The nanobody in this series covers a patch of the HMA domain-containing protein from Methanosphaera where loops meet the ends of helices. One loop offers two acidic side chains and a methionine, and beside it lies a largely nonpolar surface with an aspartate at its edge.

Target sequence: MSEEVFIVEDMMCSACENTITKTLSNNENISNVNVDLETKEVTVEYDESKLDVEEILSSLDNVGFPATIKKKP

Starting nanobody: QLQLVESGGGLVQAGGSLRLSCTASGRTRTMGWFRQGPGKEREFVALILVKVDRTYYADSVKGRFTISRDNAKNTLYLQMNSLKSEDTAVYYCAAIDEYDYEKRYYFYWGKGTRVTVSS

Modelled complex:
């Protein structure tokens, strides 16, 4: 299991959070999704042996919420 | 720099309708309407994700307001029906464009158009 944090700037409403959560939670290889509207951060725990980050990015872009990977300090 | 110009505000009786327009000077990715009532903070009203044509509404306006966009005219609309006194506010058009590589996308705001709903 790996964890990655994404920045989704277009996430401007609570209903947007629901779309992102539902989209990512439909993937059986994602075990946890946390969405923070204030920081625009989406934290994803996933099975890195079956799902790569580019697939997560593509899923978000396809529903209109393009994301970037948050750089670690 | 993206410019946003709102129009269509005015005085209307409760139960009435208004249609707001917002013309953008350039390409947009996400557009929306926000409003600020007297003594209140600016609040979300409606949003459209242009690429996928998906819309979102605040609960307080759902079923009464409709956001739409004319891609050819680069114009955003808000159809407001069954207006209530609590809908009285300055309505702001907002948009995101793509303007810097790796930089944060910037949310642009119009100057606002006033809507007053009287009893």
């Amino acid at each position: 299991m790996s964890e990655e944090v994404f920045i989704v700037e277009d996430m401007m409403c609570s209903a947007c959070e629901n779309t992102i959560t539902k989209t990512l939670s439909n993937n059986e290889n994602i075990s946890n999704v946390n969405v923070d509207l204030e920081t625009k951060e989406v934290t994803v725990e996933y099975d890195e042996s079956k799902l790569d980050v580019e697939e997560i990015l593509s899923s978000l872009d396809n529903v209109g919420f393009p994301a970037t990977i948050k750089k670690k300090p | 720099q993206l410019q946003l110009v709102e129009s269509g505000g005015g005085l209307v009786q409760a139960g009435g309708s208004l249609r707001l327009s917002c013309t953008a000077s350039g390409r947009t990715r996400t557009m929306g309407w926000f409003r600020q009532g007297p003594g209140k903070e600016r609040e979300f009203v409606a949003l459209i994700l242009v690429k996928v044509d998906r819309t979102y509404y605040a609960d307080s306006v759902k079923g009464r307001f409709t956001i739409s966009r004319d891609n050819a005219k680069n114009t955003l609309y808000l159809q407001m029906n069954s207006l209530k006194s609590e809908d009285t506010a300055v309505y702001y058009c907002a948009a995101i464009d793509e303007y810097d590589y790796e930089k944060r996308y910037y949310f642009y705001w119009g100057k606002g158009t006033r809507v007053t709903v009287s009893s």

All structures and outcomes here are computed rather than measured, with each mutation assessed from a model of the complex. Residues are numbered sequentially along each chain, not by an antibody scheme, and all mutations are in the binder.

## Mutant 1: V52→M

V52 rests against target V63 and G64. With methionine here, computed binding goes down sharply. No reliable complex emerges, perhaps because the longer side chain cannot fit so close to the target backbone.

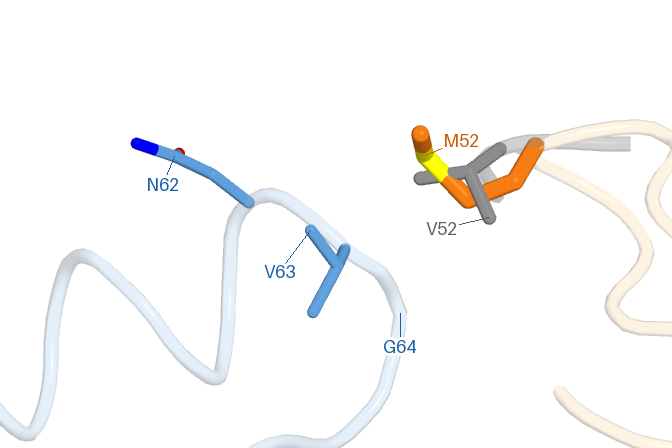
V52→M near target N62, V63 and G64, with the old side chain gray, the new one orange and target residues blue. The close-ups each come from a single predicted structure, whose polar contacts are dashed; the text goes by what most predictions agree on, which may be fewer bonds.

## Mutant 2: R29→L

R29 forms a salt bridge with target D10 and lies against target P66. The leucine mutant is a far poorer predicted binder. Its position on the target is uncertain, plausibly because leucine cannot replace the charge pair.

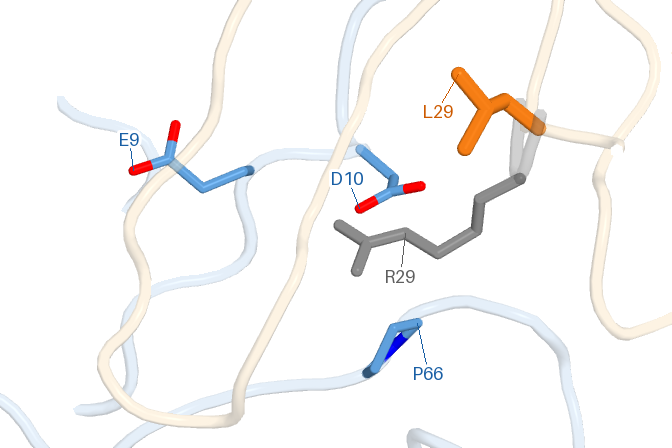
R29→L, laid onto the earlier design's pose, with target E9, D10 and P66.

## Mutant 3: L47→Y

L47 makes a nonpolar contact with target M12. Tyrosine is predicted to be strongly deleterious. The model finds no convincing arrangement, and the large, hydroxyl-bearing ring may crowd the methionine.

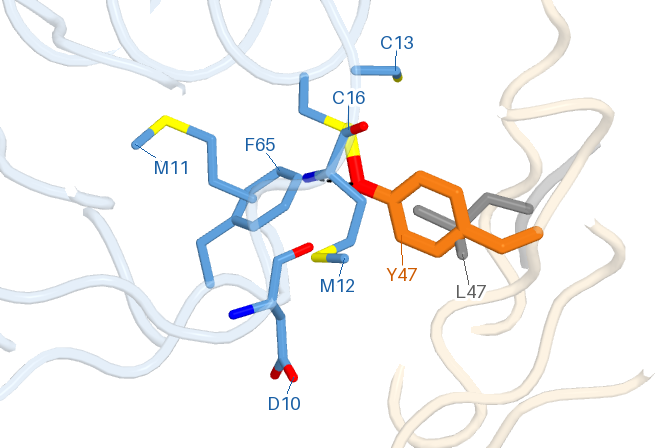
L47→Y among target D10, M11, M12, C13, C16 and F65.

## Mutant 4: I96→R

I96 sits against target D10. Arginine is expected to hurt. Despite the acid nearby, no dependable binding mode appears, suggesting that fit matters more than charge here.

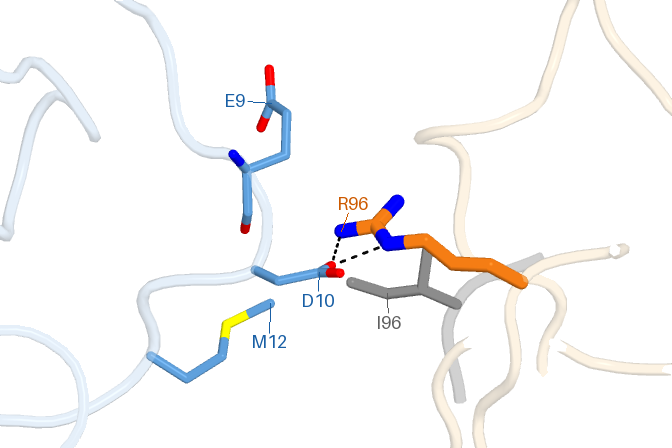
I96→R beside target E9, D10 and M12.

## Mutant 5: R104→K

R104 has no persistent target contact in the starting design. Lysine is predicted to be neutral and is not kept. It only grazes target E9, so the exchange probably has little to disturb.

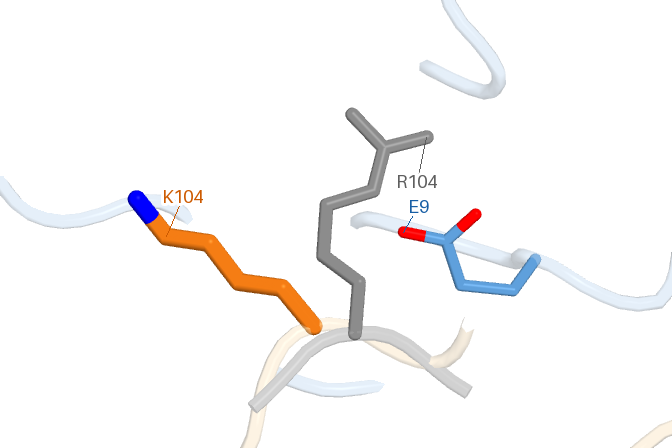
R104→K with target E9.

## Mutant 6: T30→H, Y56→I, R104→N

T30 hydrogen-bonds to target D10, while R104 has no regular partner. Y56 spreads over target C13, A15, C16, T19 and F65 and hydrogen-bonds to that threonine. The modelled interface deteriorates severely, leaving no credible pose. Losing the broad tyrosine contact is a likely cause, although the mutations cannot be judged separately.

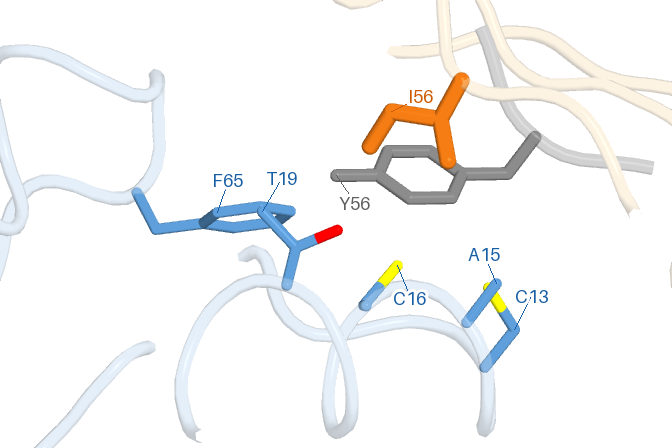
Y56→I against target C13, A15, C16, T19 and F65.

## Mutant 7: F107→T

F107 leans on target M12. Computed binding goes up greatly, and this mutant replaces the start as the best design so far. T107 still touches target M12 and adds side-chain and backbone hydrogen bonds to target E9, while binder I96 now reaches the methionine too. A small polar residue apparently suits this acidic loop and may let its neighbours settle closer.

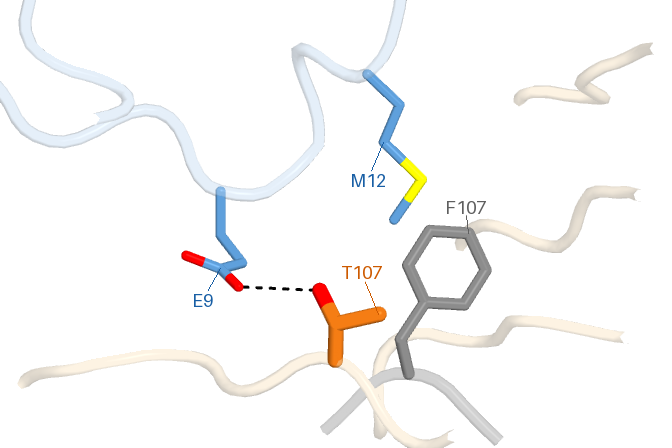
F107→T beside target E9 and M12.

## Mutant 8: K51→R

In the design carrying T107, K51 forms a salt bridge with target D61. Arginine leaves predicted binding about the same, so lysine stays. R51 keeps the bridge, lies against the aspartate and hydrogen-bonds to its backbone. Either positive side chain seems sufficient.

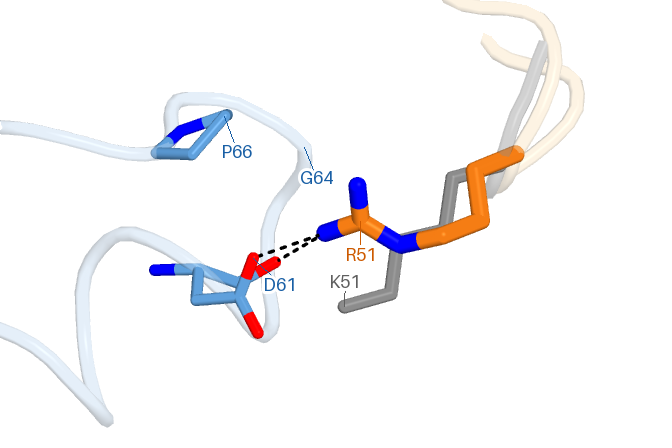
K51→R near target D61, G64 and P66.

## Mutant 9: L47→Y

L47, which touches target M12, becomes tyrosine in the presence of T107. The result is a much poorer predicted binder, with no well-defined pose. Shrinking position 107 does not seem to make room for a ring at 47.

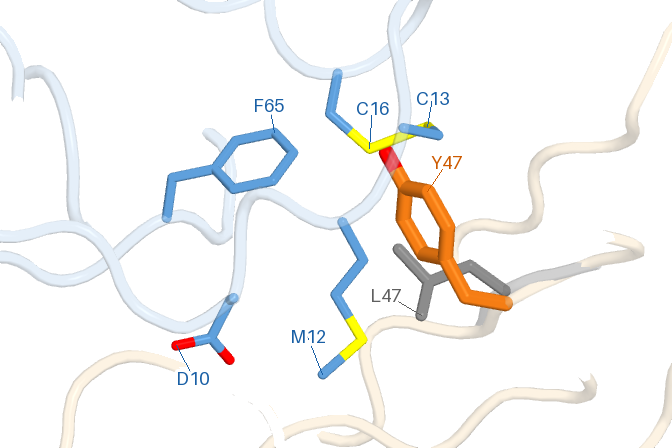
L47→Y, superimposed on the earlier design's pose, with target D10, M12, C13, C16 and F65.

## Mutant 10: R29→F

Phenylalanine replaces the arginine that pairs with target D10 and touches target P66. This is expected to hurt badly, and the binder cannot be placed reliably. Both aliphatic and aromatic replacements fare poorly, pointing to the salt bridge as the important feature.

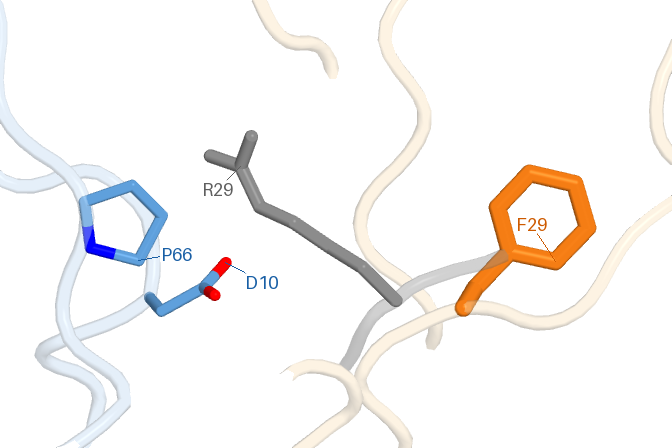
R29→F with target D10 and P66.

## Mutant 11: K103→R, R104→K, Y106→R

In the best design so far, K103 makes a backbone hydrogen bond to target T68 and touches target K71. R104 rests on target I7, and Y106 brushes target E9. Together the mutations are predicted to be neutral, and none is retained. R103 lies against target T68, K104 has no lasting contact, and R106 still skims target E9, to which binder T107 loses its backbone hydrogen bond. The lost contacts appear dispensable in this setting.

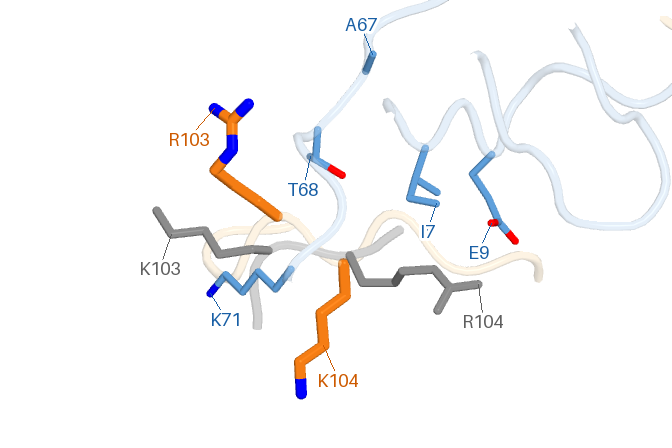
K103→R and R104→K with target I7, E9, A67, T68 and K71.

## Mutant 12: I96→H

I96 now nestles against target E9, D10 and M12. With histidine, computed binding drops steeply and no trustworthy complex forms. Like arginine, this polar residue probably fits poorly where a branched hydrocarbon sat.

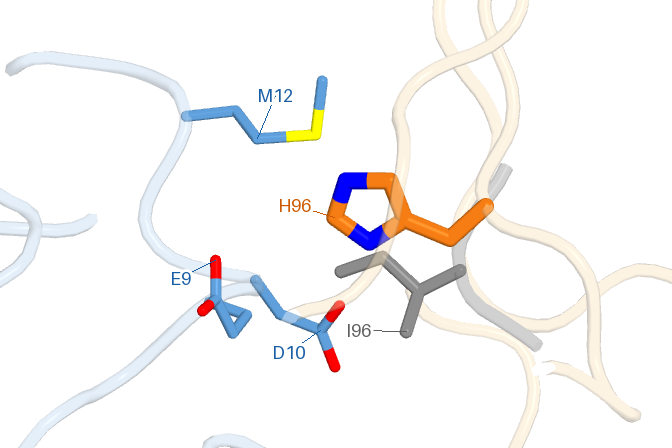
I96→H against target E9, D10 and M12.

## Mutant 13: Y105→P

Y105 contacts target E9 and T68. The modelled interface improves with proline, which is carried forward. P105 touches only target E9, binder T30 gains contact with target M12, and binder T107 loses its backbone hydrogen bond to the glutamate. These contacts do not clearly explain the gain, but proline may restrain the binder loop in a useful shape.

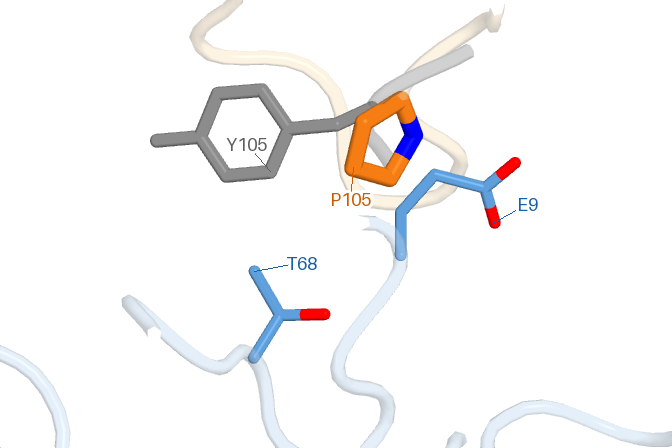
Y105→P near target E9 and T68.

## Mutant 14: K51→R, R54→S, K103→E

At this stage K51 engages both the charge and the backbone of target D61. R54 hydrogen-bonds to the backbone of target V63, and the K103 backbone bonds to target T68. The combination is a better predicted binder and becomes the best design so far.

R51 adds packing against target D61, while S54 has no regular contact. E103 keeps the backbone bond and lies against target I7 and K71, and binder Y56 regains packing with target T19. Glutamate may suit the nearby target lysine, but no single mutation can be credited, and K51→R alone is predicted to be neutral in mutant 8.

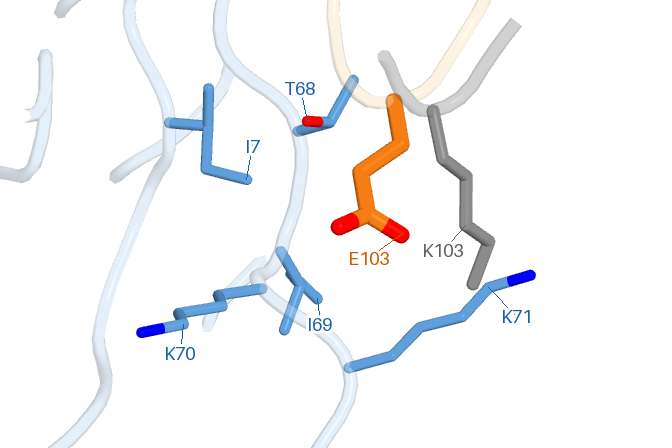
K103→E with target I7, T68, I69, K70 and K71.

## Mutant 15: T30→W, R51→K, V52→I

T30 hydrogen-bonds to target D10 and touches target M12, R51 pairs with target D61, and V52 meets target V63 and G64. The set is predicted to be highly deleterious, and its binding geometry is unresolved. Since position 51 tolerates either basic residue, extra bulk at 30 or 52 is the likelier cause.

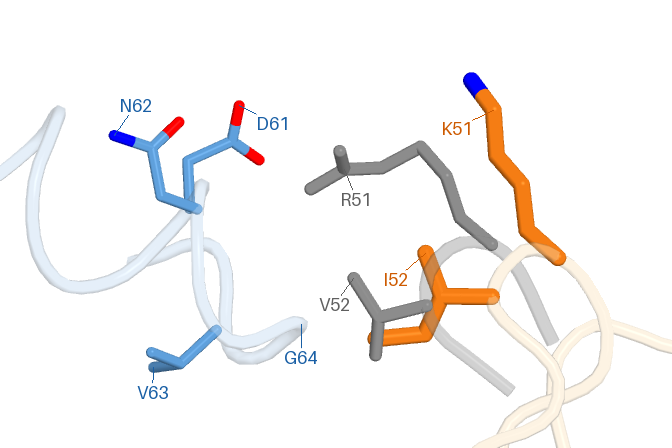
V52→I and R51→K beside target D61, N62, V63 and G64.

## Mutant 16: P105→R

P105 rests on target E9. With arginine, the modelled interface deteriorates markedly. R105 still touches the glutamate, but neighbouring R104 loses a salt bridge with target E41 and a hydrogen bond to the backbone of target T39. This supports the idea that proline helps by positioning the loop.

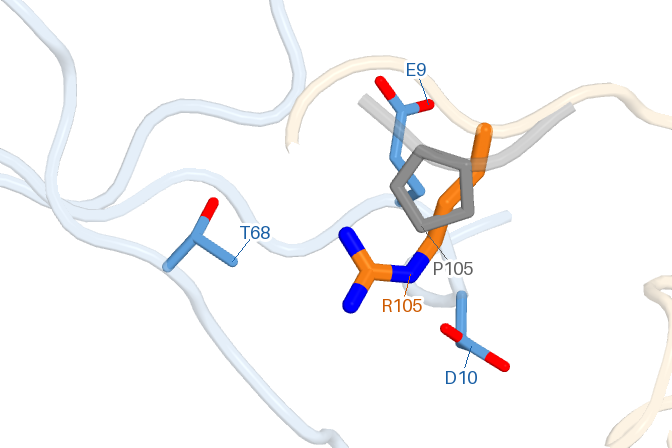
P105→R near target E9, D10 and T68.

## Mutant 17: E103→Y, R104→Q, P105→K

E103 contacts target I7, T68 and K71, and P105 touches target E9. R104 forms salt bridges with target E9 and E41 and also contacts target I7 and T39. Computed binding falls a long way. Y103 retains only target I7, Q104 merely grazes target E9, and K105 stays against that glutamate. Binder R29 gains packing with target D10, but the loss of the loop's polar bonds and its proline probably outweighs this.

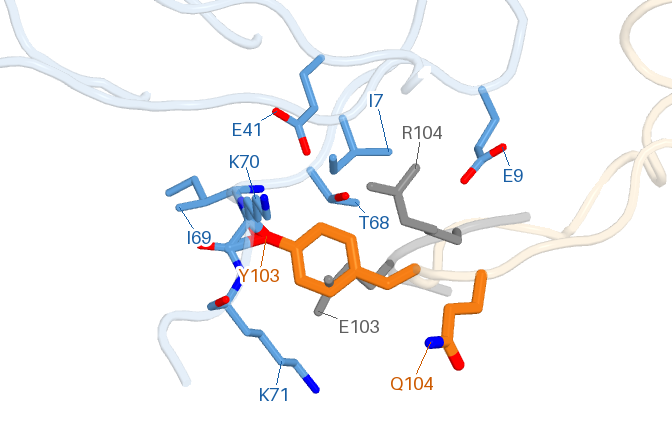
E103→Y and R104→Q with target I7, E9, E41 and T68 through K71.

## What the target asks of a binder

The best design overall is mutant 14, a far better predicted binder than the start, with a confidently modelled interface. It carries K51→R, R54→S, K103→E, Y105→P and F107→T.

Final nanobody: QLQLVESGGGLVQAGGSLRLSCTASGRTRTMGWFRQGPGKEREFVALILVRVDSTYYADSVKGRFTISRDNAKNTLYLQMNSLKSEDTAVYYCAAIDEYDYEERPYTYWGKGTRVTVSS

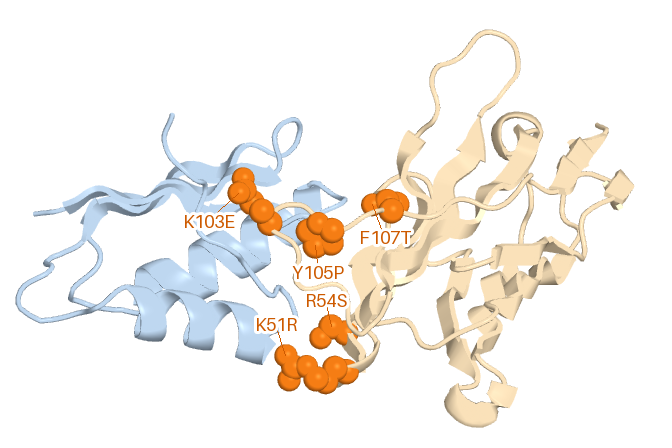
The final complex, with the target pale blue, the binder pale orange and side chains that differ from the start as orange spheres.

The predictions favor a binder that surrounds target M12 with modestly sized side chains, namely T30, L47 and I96, alongside its own F34. They prefer threonine to phenylalanine at binder position 107. On the adjoining surface, binder F44 and Y56 cover the region around target C13, while aliphatic L49 and V52 cover target V63 to F65.

Around this core, the models favor positive charges matched to particular acids: R29 for target D10, lysine or arginine at 51 for target D61, and R104 for target E9 and E41. Proline at binder position 105 appears to support that last pairing, and glutamate at 103 fits beside target K71.

The predictions argue against nonpolar replacements for binder R29, larger side chains at 47 or 52, bulky polar residues at 96, and basic residues in place of P105. Changing binder T30 or Y56 also looks risky, though that evidence comes only from combined mutations.